The target was a BolA family protein from Alteromonadaceae. The site addressed here was a largely helical surface, formed by the N-terminal region together with a later helical stretch and its flanking loops.

The target sequence was: MSINQTIQDMIINEITDAQVTVNNVGNGHFSLVVTAQAFVGKNMLAKHKLVLSAIAPLMTGPSAPVHAIDNLKTMLPTP

The starting binder, an antibody Fv, had the sequence: VH: QVQLVQSGAEVKKPGASVKVSCKASGYTFTIHMISWVRQAPGQGLEWMGWILPAFGNTSYNQKLQGRVTMTTDTSTSTAYMELRSLRSDDTAVYYCARSKKGRRGAFAYWGQGTLVTVSS VL: DIVMTQSPDSLAVSLGERATINCKSSQSLYDSASGKQYLTWYQQKPGQPPKLLIYWGSTRASGVPDRFSGSGSGTDFTLTISSLQAEDVAVYYCQSHDWFSSTFGQGTKLEIK

Co-folded model of the target and the binder:
Amino acid sequence: MSINQTIQDMIINEITDAQVTVNNVGNGHFSLVVTAQAFVGKNMLAKHKLVLSAIAPLMTGPSAPVHAIDNLKTMLPTP
Amino acid sequence: QVQLVQSGAEVKKPGASVKVSCKASGYTFTIHMISWVRQAPGQGLEWMGWILPAFGNTSYNQKLQGRVTMTTDTSTSTAYMELRSLRSDDTAVYYCARSKKGRRGAFAYWGQGTLVTVSS
Amino acid sequence: DIVMTQSPDSLAVSLGERATINCKSSQSLYDSASGKQYLTWYQQKPGQPPKLLIYWGSTRASGVPDRFSGSGSGTDFTLTISSLQAEDVAVYYCQSHDWFSSTFGQGTKLEIK
Repeated sequence: MSINQTIQDMIINEITDAQVTVNNVGNGHFSLVVTAQAFVGKNMLAKHKLVLSAIAPLMTGPSAPVHAIDNLKTMLPTP
Repeated sequence: QVQLVQSGAEVKKPGASVKVSCKASGYTFTIHMISWVRQAPGQGLEWMGWILPAFGNTSYNQKLQGRVTMTTDTSTSTAYMELRSLRSDDTAVYYCARSKKGRRGAFAYWGQGTLVTVSS
Repeated sequence: DIVMTQSPDSLAVSLGERATINCKSSQSLYDSASGKQYLTWYQQKPGQPPKLLIYWGSTRASGVPDRFSGSGSGTDFTLTISSLQAEDVAVYYCQSHDWFSSTFGQGTKLEIK
């Protein structure tokens, strides 16, 4: 399973019905776009914390595959 | 039908090592952390650490740092916990556990436990 | 590290009566981003692994009887058994957790009076 698929699956595991786009920019750096109903009523900091906490295990330890999230966009679903 | 099935009981001498296995089934092994928890006879639960099988990265209880190694074999969906330099106070039942989906650290699924006895 | 302290260490309660077990953490377990209390309760009977009872402070796990309830927030949490049954004799543990570590309380032994 690719790192991109693992990031996507772990976000969906924590944020039900999330739609996730993962761009691997190299050297353990990623950009994410996450769309979820769970973001309704939350400010940007809260939305970003939800996403980052879902993938925190991938950023833990000396051999962690995710070093940084360079760009994170959190979006509401379109009606 | 998540299942965690552990290896059998072990008897060891002080200074030896033990490696306990935990075979997982009924879910996507790679994206769910496996945690290890031990319980000395008549004592409470002690969290030992977790491993994420997809990449093998870990977080350990600092009290056990340097003596514990957690690994996985994704081809067999099996997690391992190795404890080195065993002492008599390492006598315990060792459990593997997995959290409920989306409920980080709420261990819904437990192995049956593996008794490790360390006696001189 | 978070310290989890349960009280009492043991209690005896008559069948059909209310049992109350308290758990205090050294730090708040509330996560403002998720809106959840990351406090979990387990039941453990001799010779068995622990059984998940309550997660997120107050949410009953599947198959857990209605007589079990969790309450509290922040640092102070309570497990209540509203009408004690004979099969509820066990040791009860609270647990705090985040993505990096986990800590159990020392346990509370519940007996029939």

All structures and effects on binding described here were computed, and none was measured. Binder residues are marked HC (heavy chain) or LC (light chain) and numbered sequentially along each chain, while unmarked residues belong to the target. Each candidate was built from, and compared with, the best design so far, termed the template.

Binding with LC Ser34Asn + LC Phe100Ile was predicted to hold, and the starting design remained the template. In CDR-L1, the serine had only grazed Leu50, and the asparagine found no consistent partner. In CDR-L3, the phenylalanine had rested against Thr60, which the smaller isoleucine scarcely reached, suggesting that this aromatic contact was dispensable.

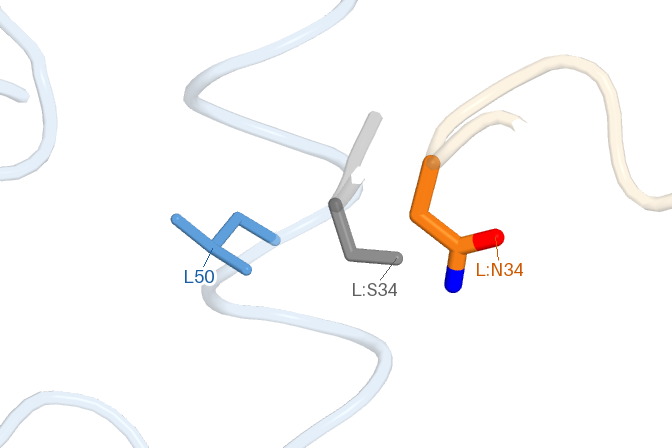
LC Ser34Asn beside Leu50, with the old side chain in gray, the new one in orange and the target in blue. Only one of the repeated predictions is pictured each time, with dashes for its possible hydrogen bonds; some don't hold up in repeat predictions, and the text doesn't count them.

The computed verdict on HC Leu52Met + HC Lys101Tyr was much worse binding. The CDR-H2 leucine had sat against the hydrophobic group of Met10, Pro57 and Leu58, while the CDR-H3 lysine lay along Asn13. The candidate could not be placed reliably on the target, so its contacts could not be read, nor the loss assigned to either change.

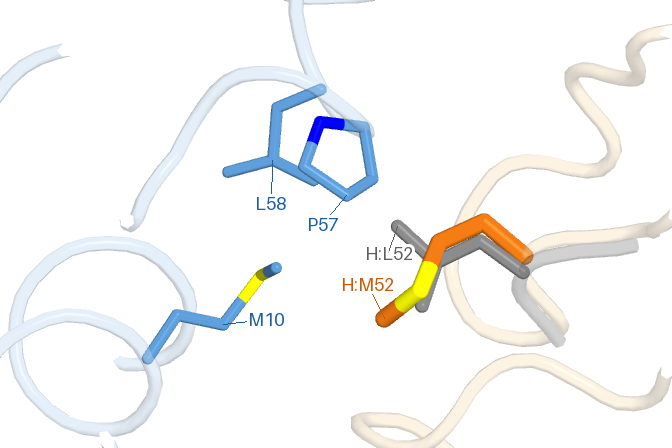
HC Leu52Met with Met10, Pro57 and Leu58.

The HC Met33Leu + LC Asp98Asn mutant looked like an improvement in the prediction and became the template. In CDR-H1, leucine kept the methionine's contact with Pro57, while neither residue at LC position 98 engaged the target consistently. A hydrogen bond appeared elsewhere, between HC Arg104 and Ser53. The benefit may therefore have been indirect, with altered packing or the removal of a negative charge letting that arginine settle differently.

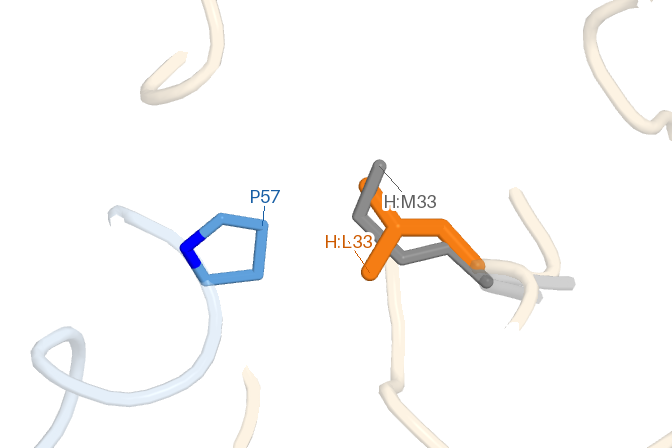
HC Met33Leu next to Pro57.

With HC Thr58Tyr + LC Ala33Trp, predicted binding went down. The CDR-H2 tyrosine reached Pro62, where threonine had only brushed Thr60 and Gly61. The CDR-L1 alanine had fitted against Ala46 and Lys49 and hydrogen-bonded to Lys42 through its backbone, whereas tryptophan lay on Leu45 and Lys49 without that bond. The bond from HC Arg104 to Ser53 also disappeared, and the new packing apparently did not repay these losses.

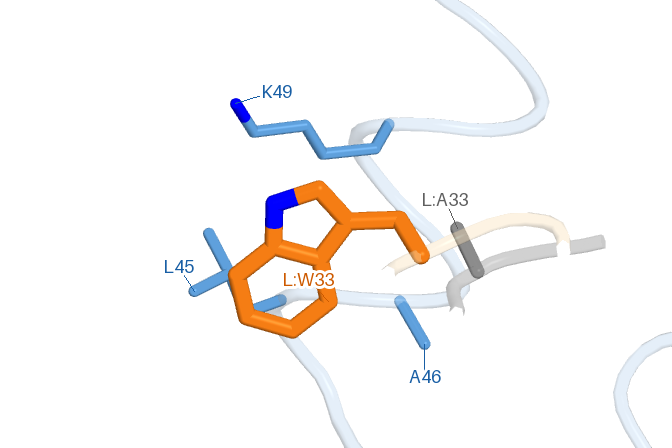
LC Ala33Trp with Leu45, Ala46 and Lys49.

Modelling HC Phe55Thr + HC Arg103Tyr suggested poorer binding to the target. The CDR-H2 phenylalanine had spanned Ile3, Thr6, Leu58 and Pro65, of which threonine retained only Pro65. HC position 103 stayed at the margin of Glu14 with either side chain. HC Gly102 gained a backbone hydrogen bond with Asn13 as HC Arg104 lost its bond to Ser53, but uncovering the largely nonpolar patch seemed the likeliest cost.

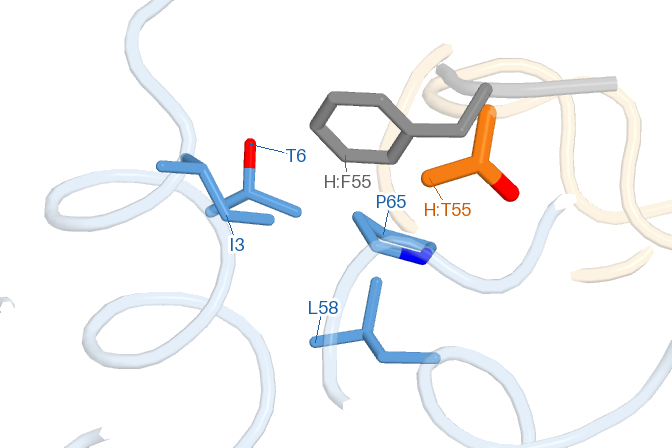
HC Phe55Thr with Ile3, Thr6, Leu58 and Pro65.

Binding with HC Thr58Val + LC Phe100Leu was predicted to improve, and both changes were carried forward. Each position made only glancing contact with Thr60 before and after, so direct interactions did not explain the gain. However, HC Asn57 now nestled against Pro57 and Leu58, and HC Ile31 reached Met10. One or both changes may have helped the heavy-chain loops seat more closely.

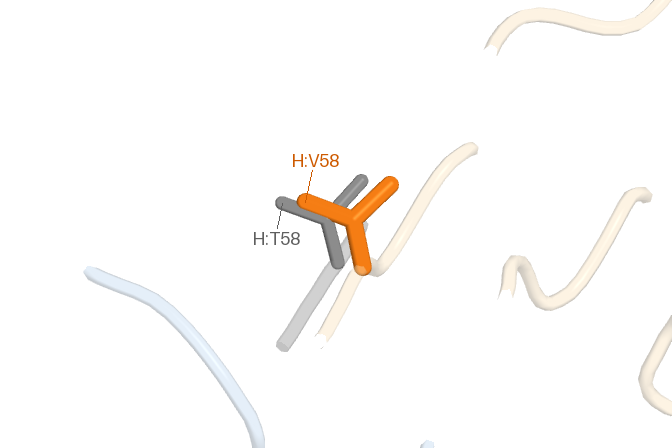
HC Thr58Val, with no target residue near enough to be drawn.

For LC Ser34Asn + LC Leu100Ile, the computed verdict was steady binding, and the template was kept. Asparagine skimmed Lys42 and Leu50 as serine had, while isoleucine gave up the leucine's faint contact with Thr60. In CDR-H3, HC Arg104 gained a salt bridge with Glu14 and HC Gly102 lost a backbone bond with Asn13, effects that may have offset each other.

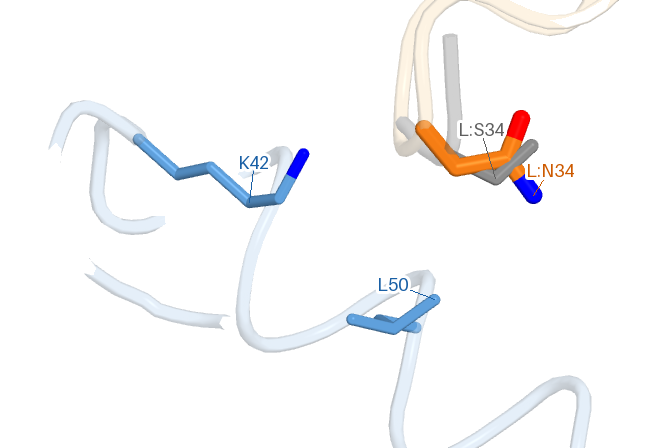
LC Ser34Asn with Lys42 and Leu50.

The HC Ile31Asn + LC Ser34Ala mutant looked like a step backward in predicted binding. The CDR-H1 isoleucine had covered Asp9 and Met10, but asparagine lay against Met1 instead, and HC Leu52 and HC Asn57 both lost packing against Pro57. The light-chain position remained peripheral. A polar amide was probably a poor substitute for branched hydrocarbon beside Met10.

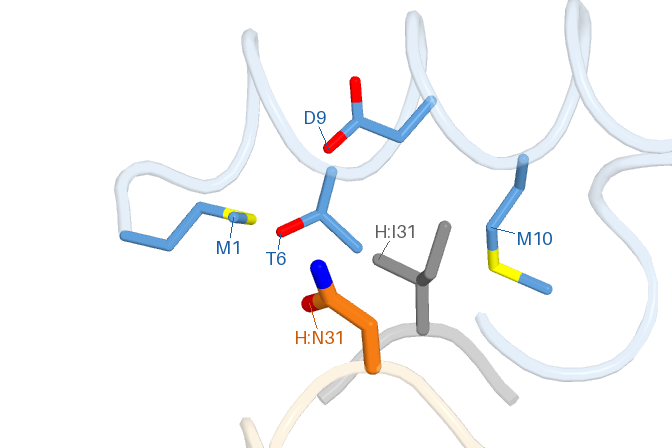
HC Ile31Asn with Met1, Thr6, Asp9 and Met10.

Modelling HC Asn57Thr + LC Gln37Arg pointed to weaker binding. The CDR-H2 asparagine had hydrogen-bonded to the backbone of Pro57 and Thr60 while resting on Pro57 and Leu58. Threonine kept only the bond to Pro57 and shifted its packing to Ala64, and the bond between HC Gly102 and Asn13 was lost. LC position 37 had no lasting target contact in either form, which suggested that the hydroxyl could not replace the amide's bridging role.

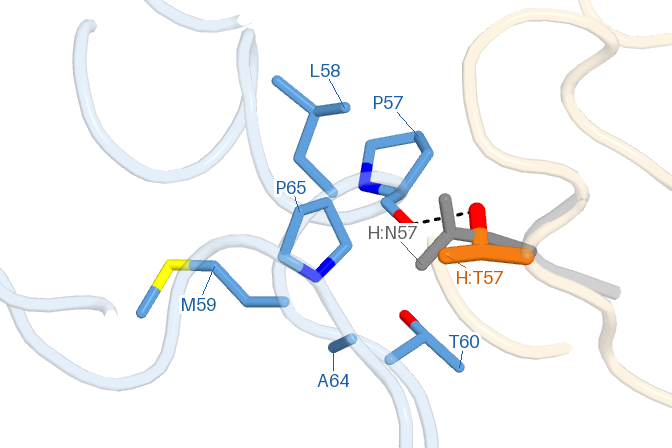
HC Asn57Thr with Pro57, Leu58, Thr60 and Ala64.

Binding with HC Phe55Ser + LC Ser34Asn was predicted to worsen sharply. Like threonine before it, serine at HC position 55 kept Pro65 but abandoned Ile3, Thr6 and Leu58, and the packing of HC Asn57 loosened as well. The light-chain asparagine merely brushed Leu50 and had already appeared in neutral candidates, so the missing aromatic ring was the more probable cause.

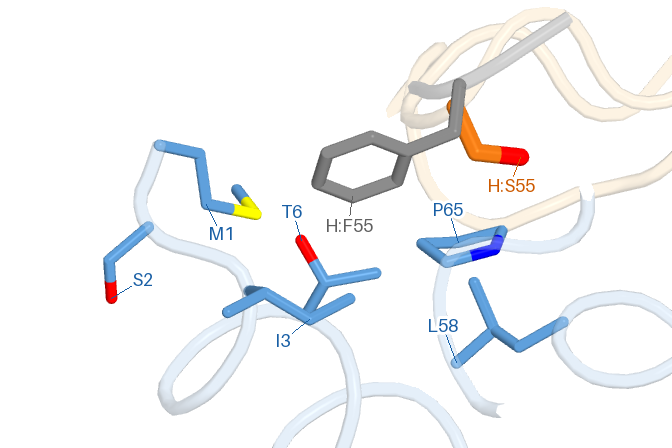
HC Phe55Ser with Ile3, Thr6, Leu58 and Pro65.

The computed verdict on HC Ile31Gly + HC Asn57Gln was a large loss of binding. Glycine made a backbone hydrogen bond to Asn13 but had no side chain to cover Asp9 and Met10. Glutamine lay against Pro57 and Pro65 without the asparagine's bonds to the target backbone, perhaps because its extra methylene carried the amide out of position. Either loss could have contributed.

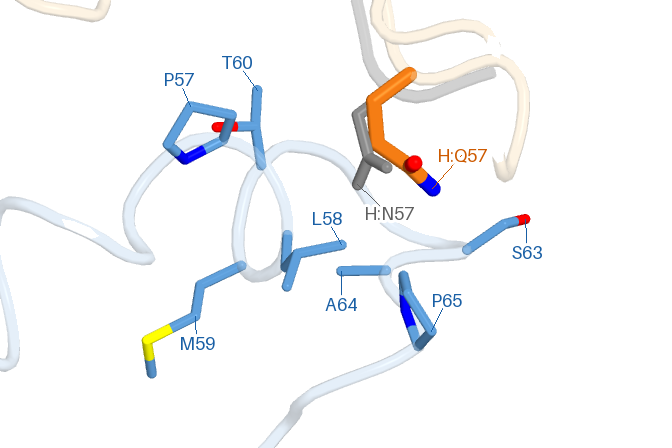
HC Asn57Gln with Pro57, Leu58, Thr60 and Pro65.

The HC Asn57Ala + HC Lys101Phe mutant looked like a long step backward in the prediction. Alanine, having no amide, lost the bonds to Pro57 and Thr60 and hardly reached either residue. Phenylalanine exchanged the lysine's contact with Asn13 for a marginal approach to Glu14. HC Phe55 also lost Leu58, and HC Gly102 its bond with Asn13, consistent with both CDR-H2 and CDR-H3 loosening.

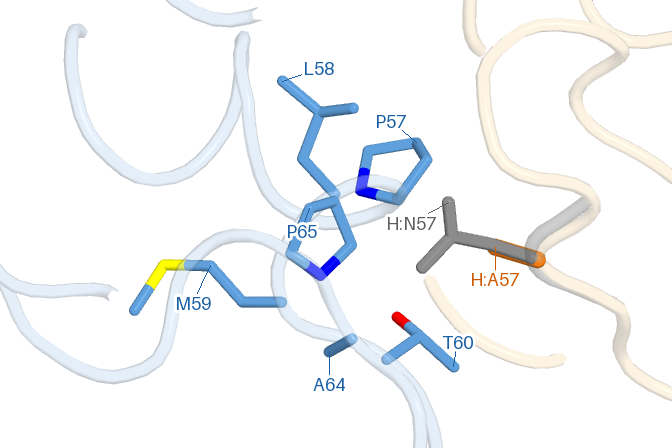
HC Asn57Ala with Pro57, Leu58 and Thr60.

Modelling HC Ile31Val + HC Leu52Arg suggested far poorer binding. Both original side chains had touched Met10, with the isoleucine also meeting Asp9 and the leucine Pro57 and Leu58. No dependable arrangement of the new complex emerged. Placing a long, charged arginine on that hydrophobic surface was plausibly more disruptive than shortening isoleucine to valine, although the changes were not tested separately.

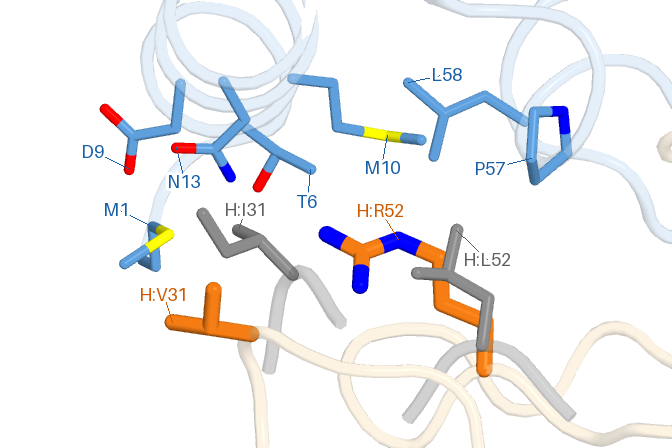
HC Ile31Val + HC Leu52Arg with Asp9, Met10, Pro57 and Leu58.

Binding with HC Phe55Tyr + LC Ala33Asp was predicted to worsen. Tyrosine preserved the phenylalanine's packing and added a hydrogen bond to the backbone of Ile3. Aspartate stayed against Ala46 and Lys49 and formed a salt bridge with the latter, but lost the backbone bond to Lys42. That loss, or the cost of stripping water from the new polar groups, may have outweighed the added interactions.

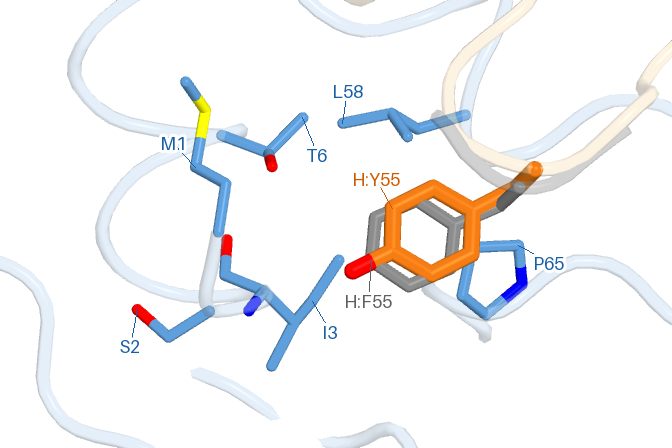
HC Phe55Tyr with Ile3, Thr6, Leu58 and Pro65.

For HC Arg103Gln + LC Ala33Gly, the computed verdict was improved binding, and this candidate became the template. Glutamine only grazed Glu14, where arginine had lacked a stable partner. Glycine gave up the alanine's packing against Ala46 and Lys49 but kept the backbone bond to Lys42. The clearest gain was at HC Arg104, which now lay against Glu14 and hydrogen-bonded to the backbone of Ser53 and Ala54. Removing the adjacent positive charge may have helped it settle there, though neither change was isolated.

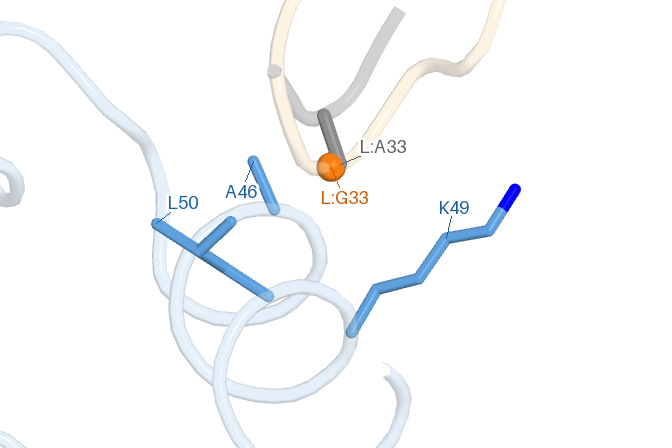
LC Ala33Gly with Ala46, Lys49 and Leu50.

The HC His32Leu + HC Arg104Tyr mutant looked like a major setback for predicted binding. HC position 32 stayed at the fringe of Asn13. Tyrosine, however, lost the arginine's bonds to Ser53 and Ala54 and its packing against Ala54 and Pro57, retaining only a trace of contact with Glu14. A guanidinium group can donate hydrogen bonds to several backbone carbonyls at once, a role the phenol presumably could not fill.

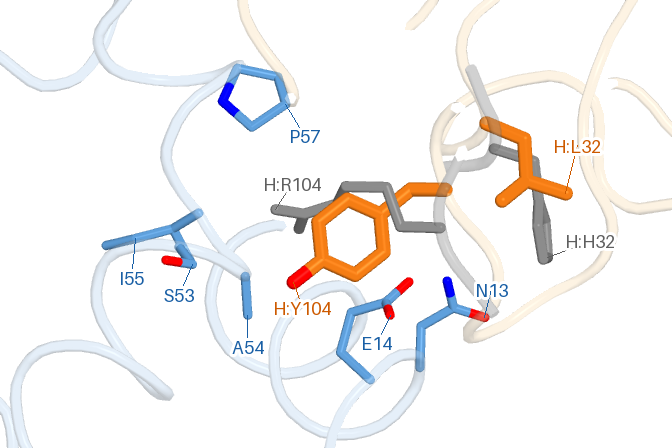
HC His32Leu + HC Arg104Tyr with Asn13, Glu14, Ser53, Ala54 and Pro57.

Modelling LC Ser32Glu + LC Gly33Ala suggested essentially unchanged binding, and the template was retained. The serine's hydrogen bond to Lys49 was lost, and glutamate formed no lasting salt bridge in its place. Alanine recovered the packing against Ala46 and Lys49 and kept its own backbone bond to Lys42, although that from LC Ser34 disappeared. Gains and losses within CDR-L1 appeared to balance.

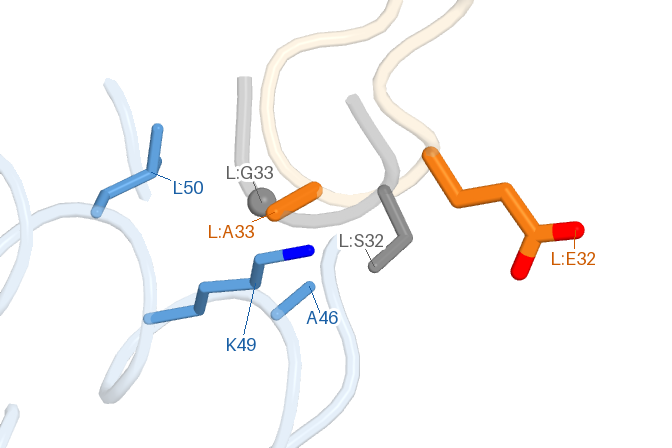
LC Ser32Glu + LC Gly33Ala with Ala46, Lys49 and Leu50.

With HC Trp50His + HC Arg104Ile, predicted binding fell steeply. The CDR-H2 tryptophan had covered Pro57 and Thr60, whereas histidine engaged only Thr60, albeit with a hydrogen bond. Isoleucine rested on Ala56 and Pro57 but could not reproduce the arginine's bonds to the target backbone. The binder also shifted on the target, and HC Ile31 lost Asp9 and HC Leu52 lost Met10, suggesting that one or both replaced residues had helped to fix its orientation.

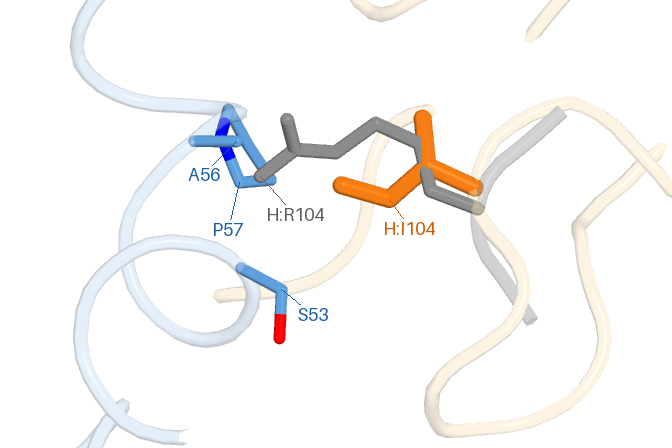
HC Arg104Ile with Ser53, Ala56 and Pro57, the old binder being superimposed on the new pose.

The best design overall was the template established by HC Arg103Gln + LC Ala33Gly, which also carried HC Met33Leu + LC Asp98Asn and HC Thr58Val + LC Phe100Leu. It was predicted to bind far better than the starting design, and its interface was modelled with confidence.

Its sequence was: VH: QVQLVQSGAEVKKPGASVKVSCKASGYTFTIHLISWVRQAPGQGLEWMGWILPAFGNVSYNQKLQGRVTMTTDTSTSTAYMELRSLRSDDTAVYYCARSKKGQRGAFAYWGQGTLVTVSS VL: DIVMTQSPDSLAVSLGERATINCKSSQSLYDSGSGKQYLTWYQQKPGQPPKLLIYWGSTRASGVPDRFSGSGSGTDFTLTISSLQAEDVAVYYCQSHNWLSSTFGQGTKLEIK

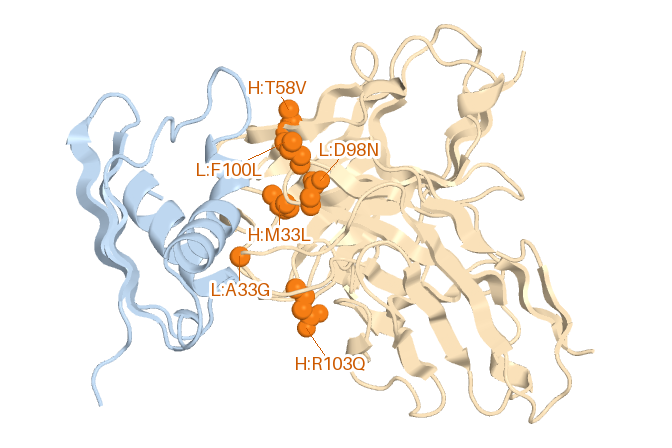
The final complex, with the target in pale blue, the binder in pale orange and side chains that differ from the start as orange spheres.

Taken together, and allowing for the pairing of changes, the predictions favored a heavy chain that covered the nonpolar surface around Met10, Pro57 and Leu58. This meant branched aliphatic side chains at HC Ile31, HC Leu33 and HC Leu52, and aromatic rings at HC Trp50 and HC Phe55. They also favored precisely placed hydrogen bonds to the target backbone, from the short amide of HC Asn57 and from HC Arg104, with HC Lys101 and HC Gly102 holding Asn13. On the light chain, glycine or alanine at position 33 preserved the backbone bond to Lys42, while LC Asp31 and LC Ser32 engaged Lys49.

The predictions disfavored candidates that put small or polar residues on the hydrophobic patch, replaced HC Asn57 or HC Arg104, or introduced bulk or charge at LC position 33. The favored changes were mostly modest ones beside the main contacts, which left those residues intact and appeared to let them fit more closely.